# Fitting a helical minibinder to RuvA

A surface that mixes greasy patches with charged side chains and exposed backbone poses a chemical problem. A binder must cover the nonpolar parts while offering a partner to each polar group it cuts off from water. Here that surface belongs to RuvA, a subunit of the Holliday junction branch migration complex, and the binder is a 63-residue helical protein. All structures and binding effects below are computed, not measured, and may be mistaken.

Target sequence: MIGRITGTLIEKSPPVVCVDVNGVGYEIDVPMSTLYALPETGARVTLFTHLVVREDAQLLYGFGSSAERSTFRELIKVTGIGARTALAVLSGLSVAELSQAITLQETGRLTRVPGIGKKTAERLLLEMRGKLGADIGATPHAASGHQSDILNALLALGYSDKESQAALKKLPDGVDVSEGIRLALKALVR

Starting binder: SSPYAALERLSIAERRRITEELVRKELAGELTYEEFERIMRRYIGGDKEIFFVYYMIYLILKQ

The two are predicted to dock like this:
């Protein structure tokens, strides 16, 4: 629906930017790679956009190229990959780097992005390869929970194994890695 | 290697202190990007790899 916006960049409040088009300010979520390539506020900018309409939200996502937007659109088609995770991938990898990781099935390239767990990376690379190739037999693996990826994050962020395990025990079943980290950190600090 | 490997350039105590300041600001409704950037400047200077890790944590906290 809204595929492109050209206007004056009037605000950067990462990860959101605001683009003014004849008095209408569009708030647009962008990956970090796109954000760093933007000019200073006051300059004219063009973003390739993707609109998501939900029952209670209308969200614009913006990219510096149509290739990035096309990659984003393919990423969100992967089971278990929403817009947030797709933006995280594009914040950590270029389109070319992601294409190489898909071709070579390099799970480690994706798990280097904080908040992207091993299960999510494996599913993404397997399903994206199926879309690029004729591999009809590939199926997503049912990985064991996200617990070890969440634990490793908490340890790296400065918490002991004992405190981290206690926080993990309180997490709801089925949370993804990024939500697990968020909930655990809020529990640990309270 | 680990998505958090850059943090090894900080002591465990430093990492905990930064993490707790970010989380406390978020729980208080005070964690704007400006405040995030101020905290980063105080603790990590110009290390872009460490900044990237904490920026992703900032986004996680804001979701």
């Amino acid at each position: 629906m809204i595929g492109r916006i050209t206007g004056t960049l009037i605000e950067k409040s990462p990860p959101v930017v605001c683009v003014d088009v004849n008095g209408v300010g569009y708030e647009i979520d962008v990956p970090m790679s796109t954000l760093y390539a933007l000019p200073e506020t006051g300059a004219r900018v063009t973003l390739f956009t993707h609109l998501v309409v939900r029952e209670d939200a209308q969200l614009l996502y913006g990219f510096g190229s149509s290739a990035e937007r096309s990659t984003f659109r393919e990423l969100i088609k992967v089971t278990g990959i929403g817009a947030r995770t797709a933006l995280a991938v594009l914040s950590g990898l270029s389109v070319a780097e992601l294409s190489q990781a898909i071709t070579l099935q390099e799970t480690g390239r994706l798990t280097r992005v904080p908040g992207i767990g091993k299960k999510t990376a494996e599913r993404l690379l397997l399903e994206m390869r199926g879309k690029l190739g004729a591999d009809i037999g590939a199926t997503p693996h049912a990985a064991s929970g996200h617990q070890s990826d969440i634990l490793n994050a908490l340890l790296a962020l400065g918490y002991s194994d004992k405190e981290s395990q206690a926080a993990l025990k309180k997490l709801p079943d089925g949370v993804d890695v990024s939500e697990g980290i968020r909930l655990a950190l809020k529990a640990l600090v309270r | 290697s680990s998505p958090y490997a850059a943090l090894e350039r900080l002591s465990i105590a430093e990492r905990r202190r930064i993490t707790e300041e970010l989380v406390r600001k978020e729980l208080a409704g005070e964690l704007t990007y400006e405040e995030f950037e101020r905290i980063m400047r105080r603790y990590i200077g110009g290390d872009k790899e460490i900044f990237f890790v904490y920026y992703m944590i900032y986004l996680i906290l804001k979701q």

At the outset, the binder's second helix runs along target residues 156 to 159 and 185 to 190. Its fourth helix reaches target Met32, Ser91 and Arg182, and its N-terminal loop rests by target Pro114. Every mutation is in the binder, and each mutant is built from and compared with the baseline, the best design so far.

## The second helix and target Leu157

The mutant p.Arg16Lys + p.Val23Trp is predicted to impair binding severely. Lys16 keeps arginine's salt bridge to target Glu163 but loses the backbone hydrogen bond to target Leu157. Trp23 gives up valine's contact with target Leu185, and binder Thr19 lets go of Leu157. The bulky indole may prop the helix away, so that preserving the charge is not enough.

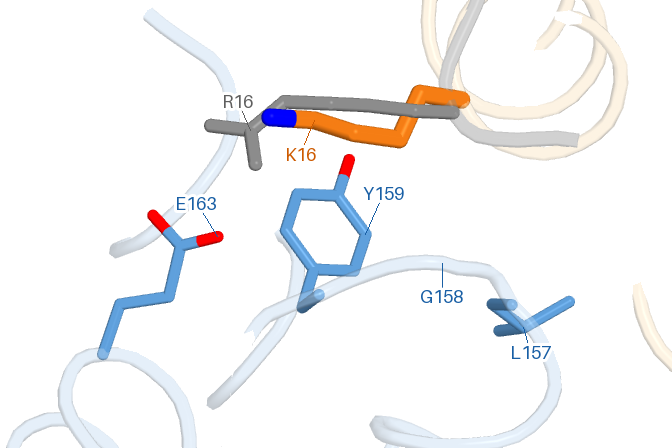
The site of p.Arg16Lys with target Leu157, Gly158, Tyr159 and Glu163; in close-ups, the old side chain is gray, the new one orange and the target blue. The close-ups each come from a single predicted structure, whose polar contacts are dashed; the discussion ignores those that don't recur across predictions.

With p.Arg16Gln + p.Glu26Asp, the design underperforms badly in silico. Neutral Gln16 still lies against target Gly158 and Tyr159, but both the salt bridge and the backbone hydrogen bond are gone. Asp26 forms a salt bridge with target Lys186, which glutamate only brushed. That new ion pair apparently cannot make up for the losses.

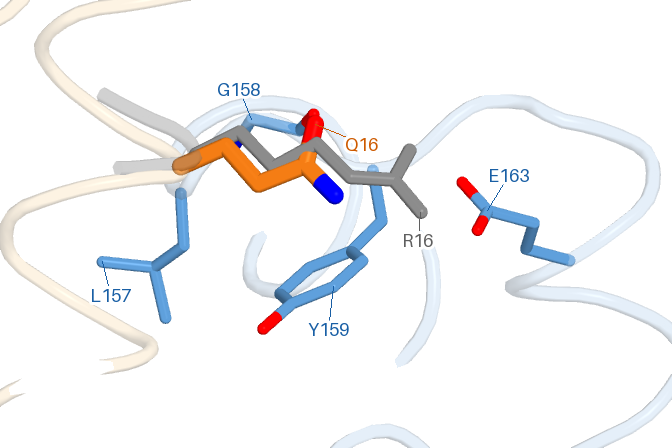
A view of p.Arg16Gln beside target Leu157, Gly158, Tyr159 and Glu163.

The pair p.Arg16Met + p.Leu27Phe also underperforms by a wide margin in silico. No reliable arrangement of the complex emerges, so new contacts cannot be read. Methionine has no charge to offer target Glu163, while phenylalanine adds bulk where leucine met target Lys186 and Arg190. Either could be responsible.

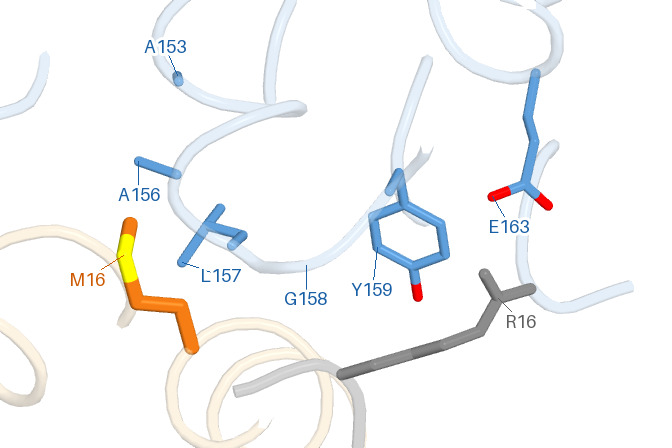
The p.Arg16Met variant laid onto the earlier pose, near target Leu157, Tyr159 and Glu163.

## The N-terminal region and the flanking helices

Introducing p.Tyr4Arg + p.Leu59Phe is predicted to impair binding. The Tyr4 ring rested on target Pro114, Ala153 and Ala156, a nonpolar patch, whereas arginine only grazes target Leu155 and Ala156. Phe59, on the fourth helix, trades target Pro15 for Arg84. Binder Pro3 loses contacts and binder Arg16 loses its backbone hydrogen bond, suggesting a wider loosening.

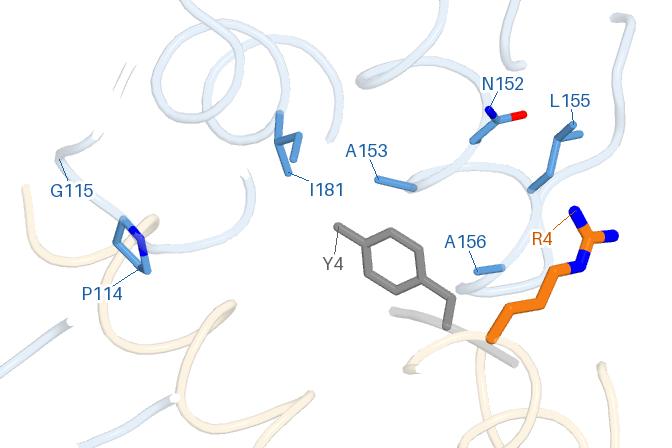
The p.Tyr4Arg position with target Pro114, Ala153, Leu155 and Ala156.

A large drop in predicted binding follows p.Leu7Tyr + p.Leu59Lys. On the first helix, Tyr7 settles against target Ala156, which leucine hardly reached. However, Lys59 finds no lasting partner in place of target Pro15, the binder shifts, and its Pro3 leaves target Thr111, Arg112 and Pro114. A small local gain seems to come at the cost of the overall fit.

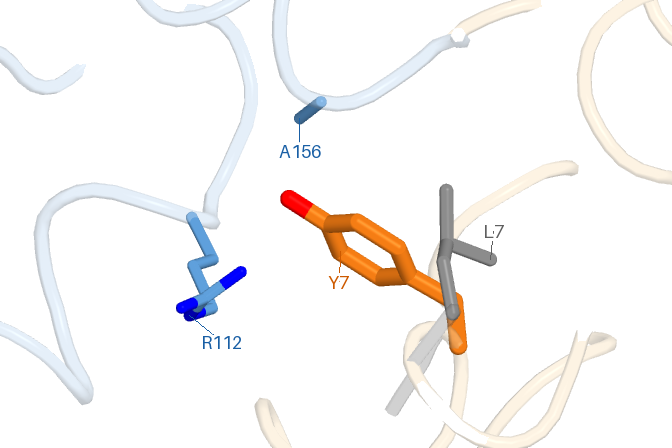
The site of p.Leu7Tyr with target Arg112 and Ala156, the old binder laid onto the new pose.

The mutant p.Glu26Tyr + p.Ile60Met strongly underperforms in silico, and its placement is uncertain. In the baseline, Glu26 is peripheral, while Ile60 nestles against target Ser178, Ile181 and Arg182. Flexible methionine may fill that spot less well than branched isoleucine, though the tyrosine could also be at fault.

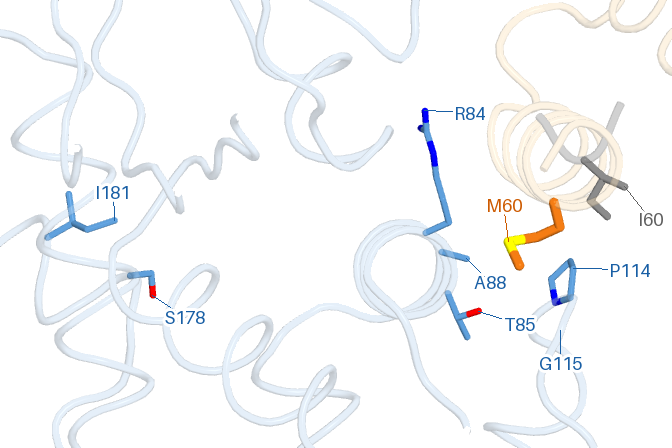
A close-up of p.Ile60Met among target residues including Pro114, Ser178 and Ile181.

Combining p.Leu7Trp + p.Arg16Leu is predicted to impair binding sharply, again with no dependable pose. Tryptophan is large for a position that only skims target Ala156 and Leu157, and leucine cannot pair with target Glu163. Lysine, glutamine, methionine and leucine have all fared poorly at binder position 16, which points to a preference for arginine, although each came with another mutation.

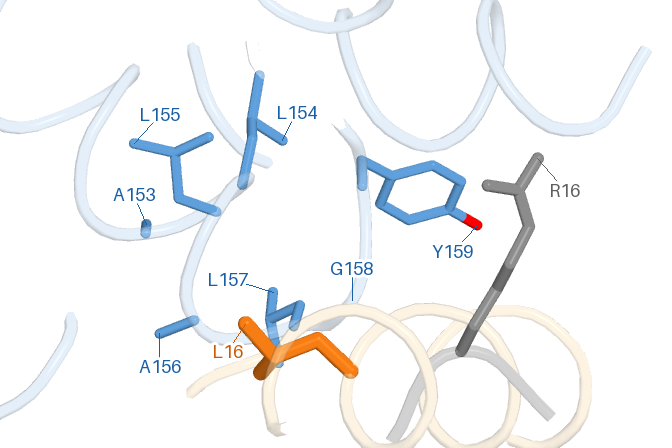
The p.Arg16Leu variant laid onto the earlier pose, beside target Ala156, Leu157 and Tyr159.

## Around target Tyr159, Met32 and Ser178

The mutant p.Glu20Asp + p.Lys48Val outperforms the baseline in silico. Glu20 leaned on target Val189, a poor match for an acid, while the shorter Asp20 hydrogen-bonds to target Tyr159. Val48 lightly touches target Tyr36, where lysine had no regular partner. Binder Pro3 and Leu59 each shed some packing. The new hydrogen bond is a plausible cause of the gain, though it is not tested alone. Both mutations enter the baseline.

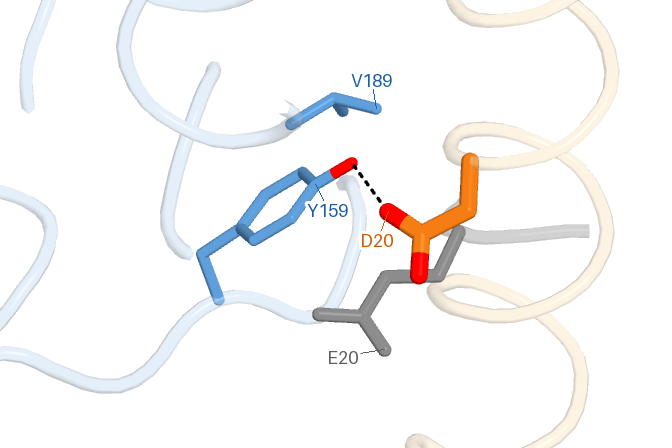
The p.Glu20Asp position with target Tyr159 and Val189.

In silico, p.Glu26Leu + p.Glu37His + p.Tyr55Lys falls far short of this new baseline and yields no trustworthy pose. The two glutamates had little or no contact with the target, but Tyr55 lay against target Met32. Replacing a ring with a charged side chain beside methionine is a likely cost, and the mutant's net charge also changes considerably.

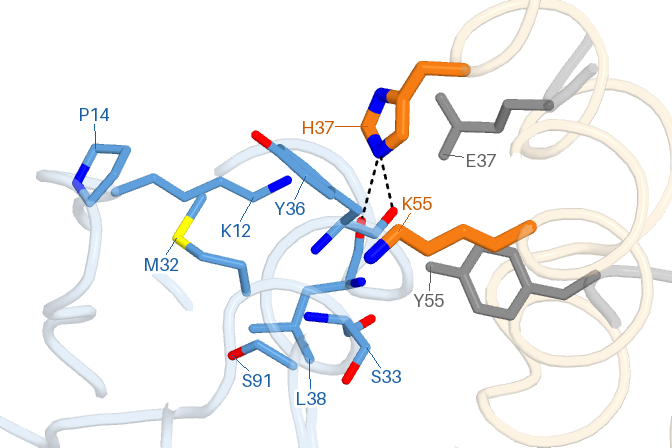
The sites of p.Tyr55Lys and p.Glu37His with target Lys12, Pro14, Met32 and Tyr36.

At the C-terminus, p.Leu61Met + p.Gln63Pro is predicted to impair binding. Met61 makes firmer contact with target Leu185 than leucine did. Proline, though, has no side-chain amide to maintain glutamine's hydrogen bonds to target Ser178 and Glu179, and it makes no stable contact. Binder Val23 also slips off target Lys186. The polar contacts seem worth more than the added packing.

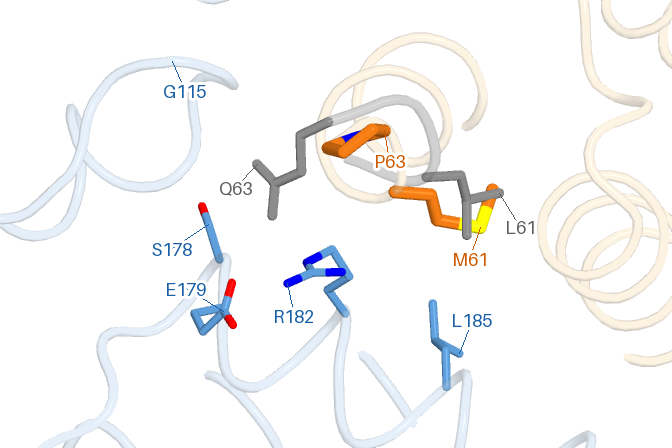
A view of p.Gln63Pro and p.Leu61Met with target Ser178, Glu179, Arg182 and Leu185.

The combination p.Tyr4Arg + p.Glu26Leu underperforms heavily in silico, leaving the binder's position unresolved. It removes the ring covering target Ala153 and Ala156 and an acid near target Lys186. Each mutation has already appeared in another weaker mutant, so neither can be singled out.

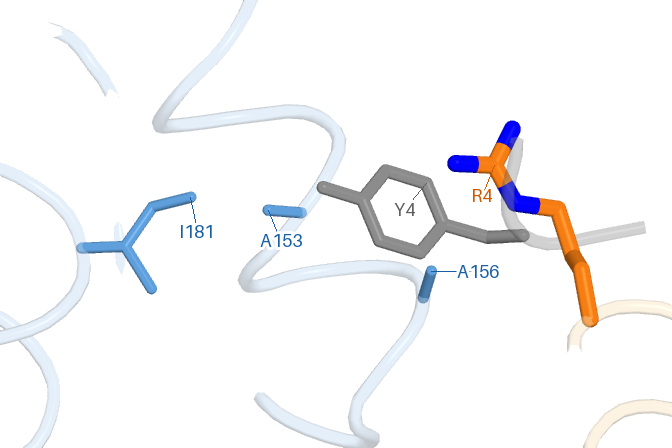
The p.Tyr4Arg variant laid onto the earlier pose, with target Ala153, Ala156 and Ile181.

## The fourth helix and the surface around target Ser91

The triple mutant p.Ser2Asn + p.Glu37Arg + p.Phe52Arg is predicted to improve binding. Phe52 simply rested on target Ser91. Arg52 stretches along target residues 91 to 94, forms a salt bridge with target Glu68, and hydrogen-bonds to target Ser33 and the backbone of Leu90. Its guanidinium group can satisfy several oxygen atoms at once, which a phenyl ring cannot.

The binder also shifts, bringing its Ser1 against target Gln100 and Glu106, while its Gln63 loses the hydrogen bond to target Ser178. Arg37 lies on target Tyr36, despite the nearby positive charge of target Lys12, and Asn2, like the serine before it, stays free of the target. Arg52 offers the most persuasive explanation, but the credit cannot be divided. All three mutations are carried forward.

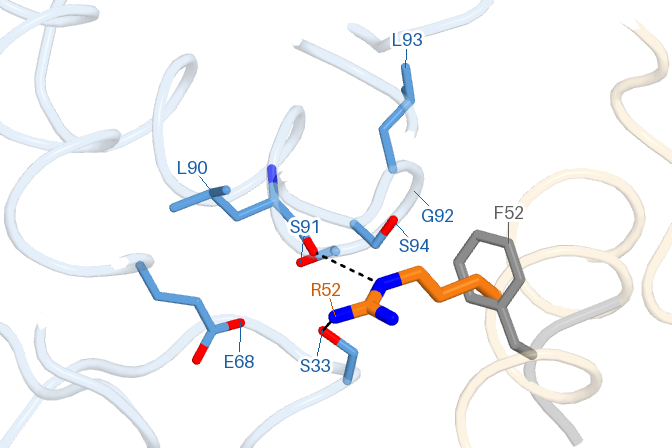
A close-up of p.Phe52Arg with target Ser33, Glu68 and residues 90 to 94.

Against this updated baseline, p.Tyr54Phe + p.Leu59Met underperforms in silico. Phe54 skims target Leu157 just as tyrosine did, and Met59 adds target Ala88 and Ser91 to the existing Pro114 contact. Elsewhere, binder Gln63 regains target Ser178, but binder Thr19 and Arg41 lose hydrogen bonds to target Leu157 and Tyr36, respectively. These distant losses may matter, since the local contacts do not explain the decline.

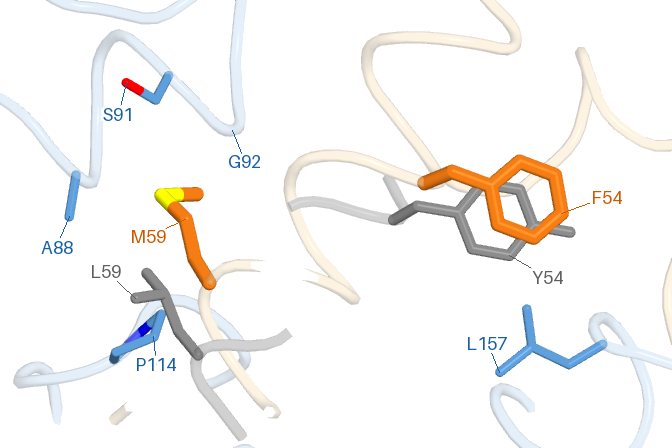
The sites of p.Leu59Met and p.Tyr54Phe with target Ala88, Ser91, Pro114 and Leu157.

Two conservative changes, p.Leu27Ile + p.Phe51Tyr, are together predicted to impair binding. Tyr51 keeps phenylalanine's contacts with target Met32, Ser33 and Tyr36, but its hydroxyl gains no hydrogen bond to the target. Ile27 only grazes target Lys186, on which leucine rested, and binder Thr19 leaves target Leu185. An unpaired hydroxyl or looser packing of the second helix could account for the result.

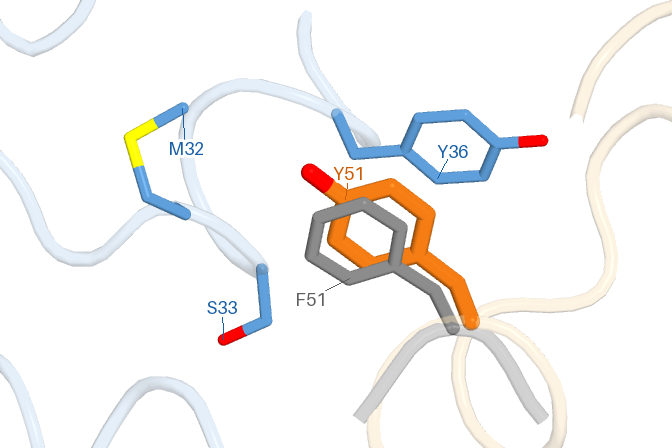
The p.Phe51Tyr position with target Met32, Ser33 and Tyr36.

For p.Tyr4Met + p.Arg52Val, the predicted loss of binding is large. Met4 still covers target Ala153 and Ala156, but cannot make the hydrogen bond that Tyr4 now forms with target Arg112. Short, nonpolar Val52 abandons arginine's whole network and touches target Tyr36 instead. The binder moves, and its Ser1 detaches. This supports a polar role for position 52, with the caveat that position 4 changes too.

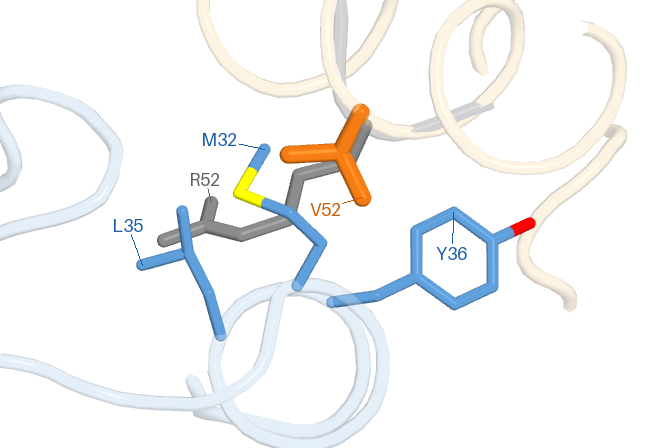
The site of p.Arg52Val with target Met32, Leu35 and Tyr36, the old binder laid onto the new pose.

## Target Tyr36 and the neighboring surface

The mutant p.Asp20Gly + p.Phe51Met trails the baseline by a long way in silico. Gly20 has no side chain to reach target Tyr159, and glycine tends to destabilize helices. Met51 retains target Ser33 but loses Met32 and Tyr36, both of which the phenyl ring covered. Separate parts of the interface thus appear to weaken together.

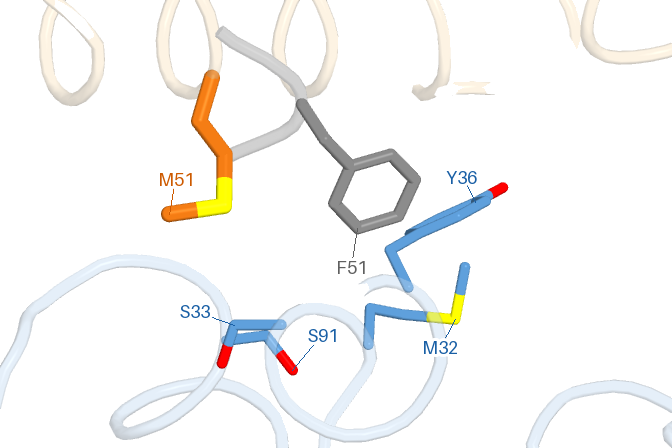
A view of p.Phe51Met with target Met32, Ser33, Tyr36 and Ser91.

Making p.Gly45Tyr + p.Leu61Arg is predicted to impair binding greatly, and no convincing complex forms in the model. Gly45 sits in a loop whose backbone hydrogen-bonds to target Tyr36, and a large side chain may not allow the same turn. Arg61 would put positive charge near target Arg182 and Lys186, which leucine lightly contacted.

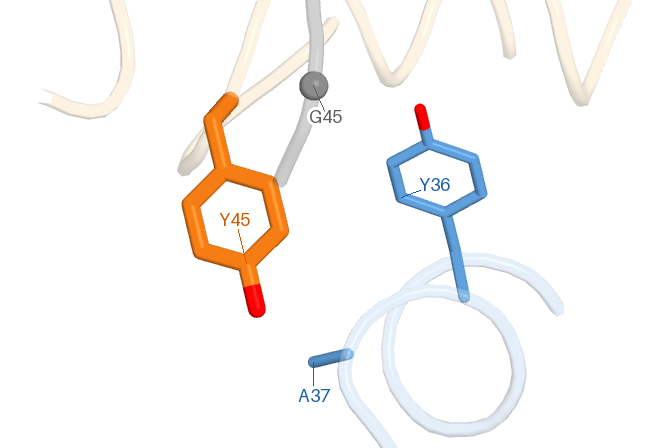
The p.Gly45Tyr variant laid onto the earlier pose, next to target Tyr36 and Ala37.

The pair p.Leu7Phe + p.Tyr55Gln underperforms in silico. Phe7 sits more fully on target Ala156 and Leu157 than leucine did, but Gln55 leaves tyrosine's place on target Met32 and Ser91 for Ala96. The binder shifts, and its Ser1 loses target Gln100 and Glu106. As with the lysine mutant, the result is consistent with a preference for a ring at position 55.

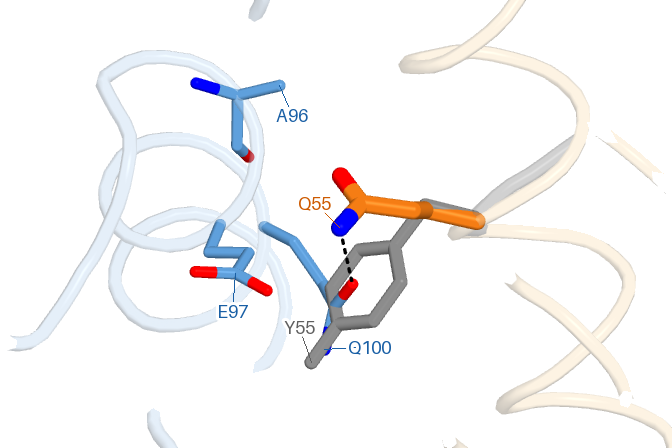
The site of p.Tyr55Gln with target Ala96, Glu97 and Gln100, the old binder laid onto the new pose.

## The whole interface

The best design carries p.Ser2Asn + p.Glu20Asp + p.Glu37Arg + p.Lys48Val + p.Phe52Arg. It far outperforms the starting binder in silico, and its interface is modelled with confidence.

Final binder: SNPYAALERLSIAERRRITDELVRKELAGELTYEEFRRIMRRYIGGDVEIFRVYYMIYLILKQ

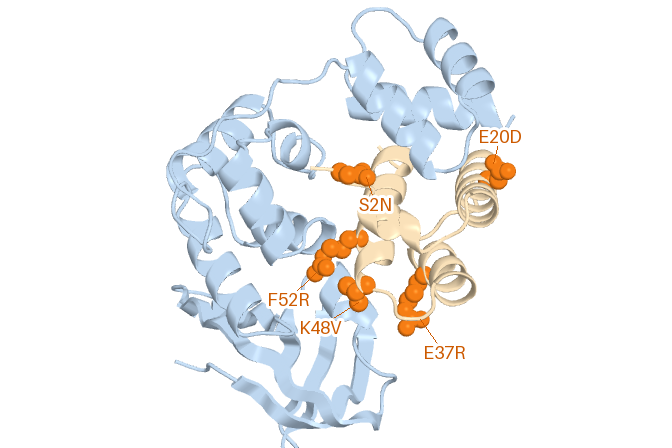
The final complex, with the target pale blue, the binder pale orange and the side chains that differ from the start shown as orange spheres.

Because mutations always come in groups, preferences at single positions remain inferences. The predictions favor a binder with polar anchors on both its second and fourth helices. On the second, Arg16 pairs with target Glu163, Asp20 reaches target Tyr159, and Arg15 and Thr19 hydrogen-bond to the target backbone at Ala156 and Leu157. On the fourth, Arg52 supplies a long, positive hydrogen-bond donor for target Ser33, Glu68 and Leu90. At the chain's end, the binder's Gln63 offers an amide to target Glu179.

Around these anchors, the models favor aromatic rings on the target's nonpolar patches: binder Tyr4 over Ala153 and Ala156, Phe51 against Met32 and Tyr36, and Tyr55 against Met32 and Ser91. They also favor keeping the binder's aliphatic Val23, Leu27, Leu59 and Ile60, along with glycine in the loop at 45.

The predictions argue against replacing either anchoring arginine, swapping those rings for charged or flexible side chains, or adding bulk at binder positions 7 and 23. Above all, they disfavor extra local packing that comes at the price of established hydrogen bonds or salt bridges elsewhere.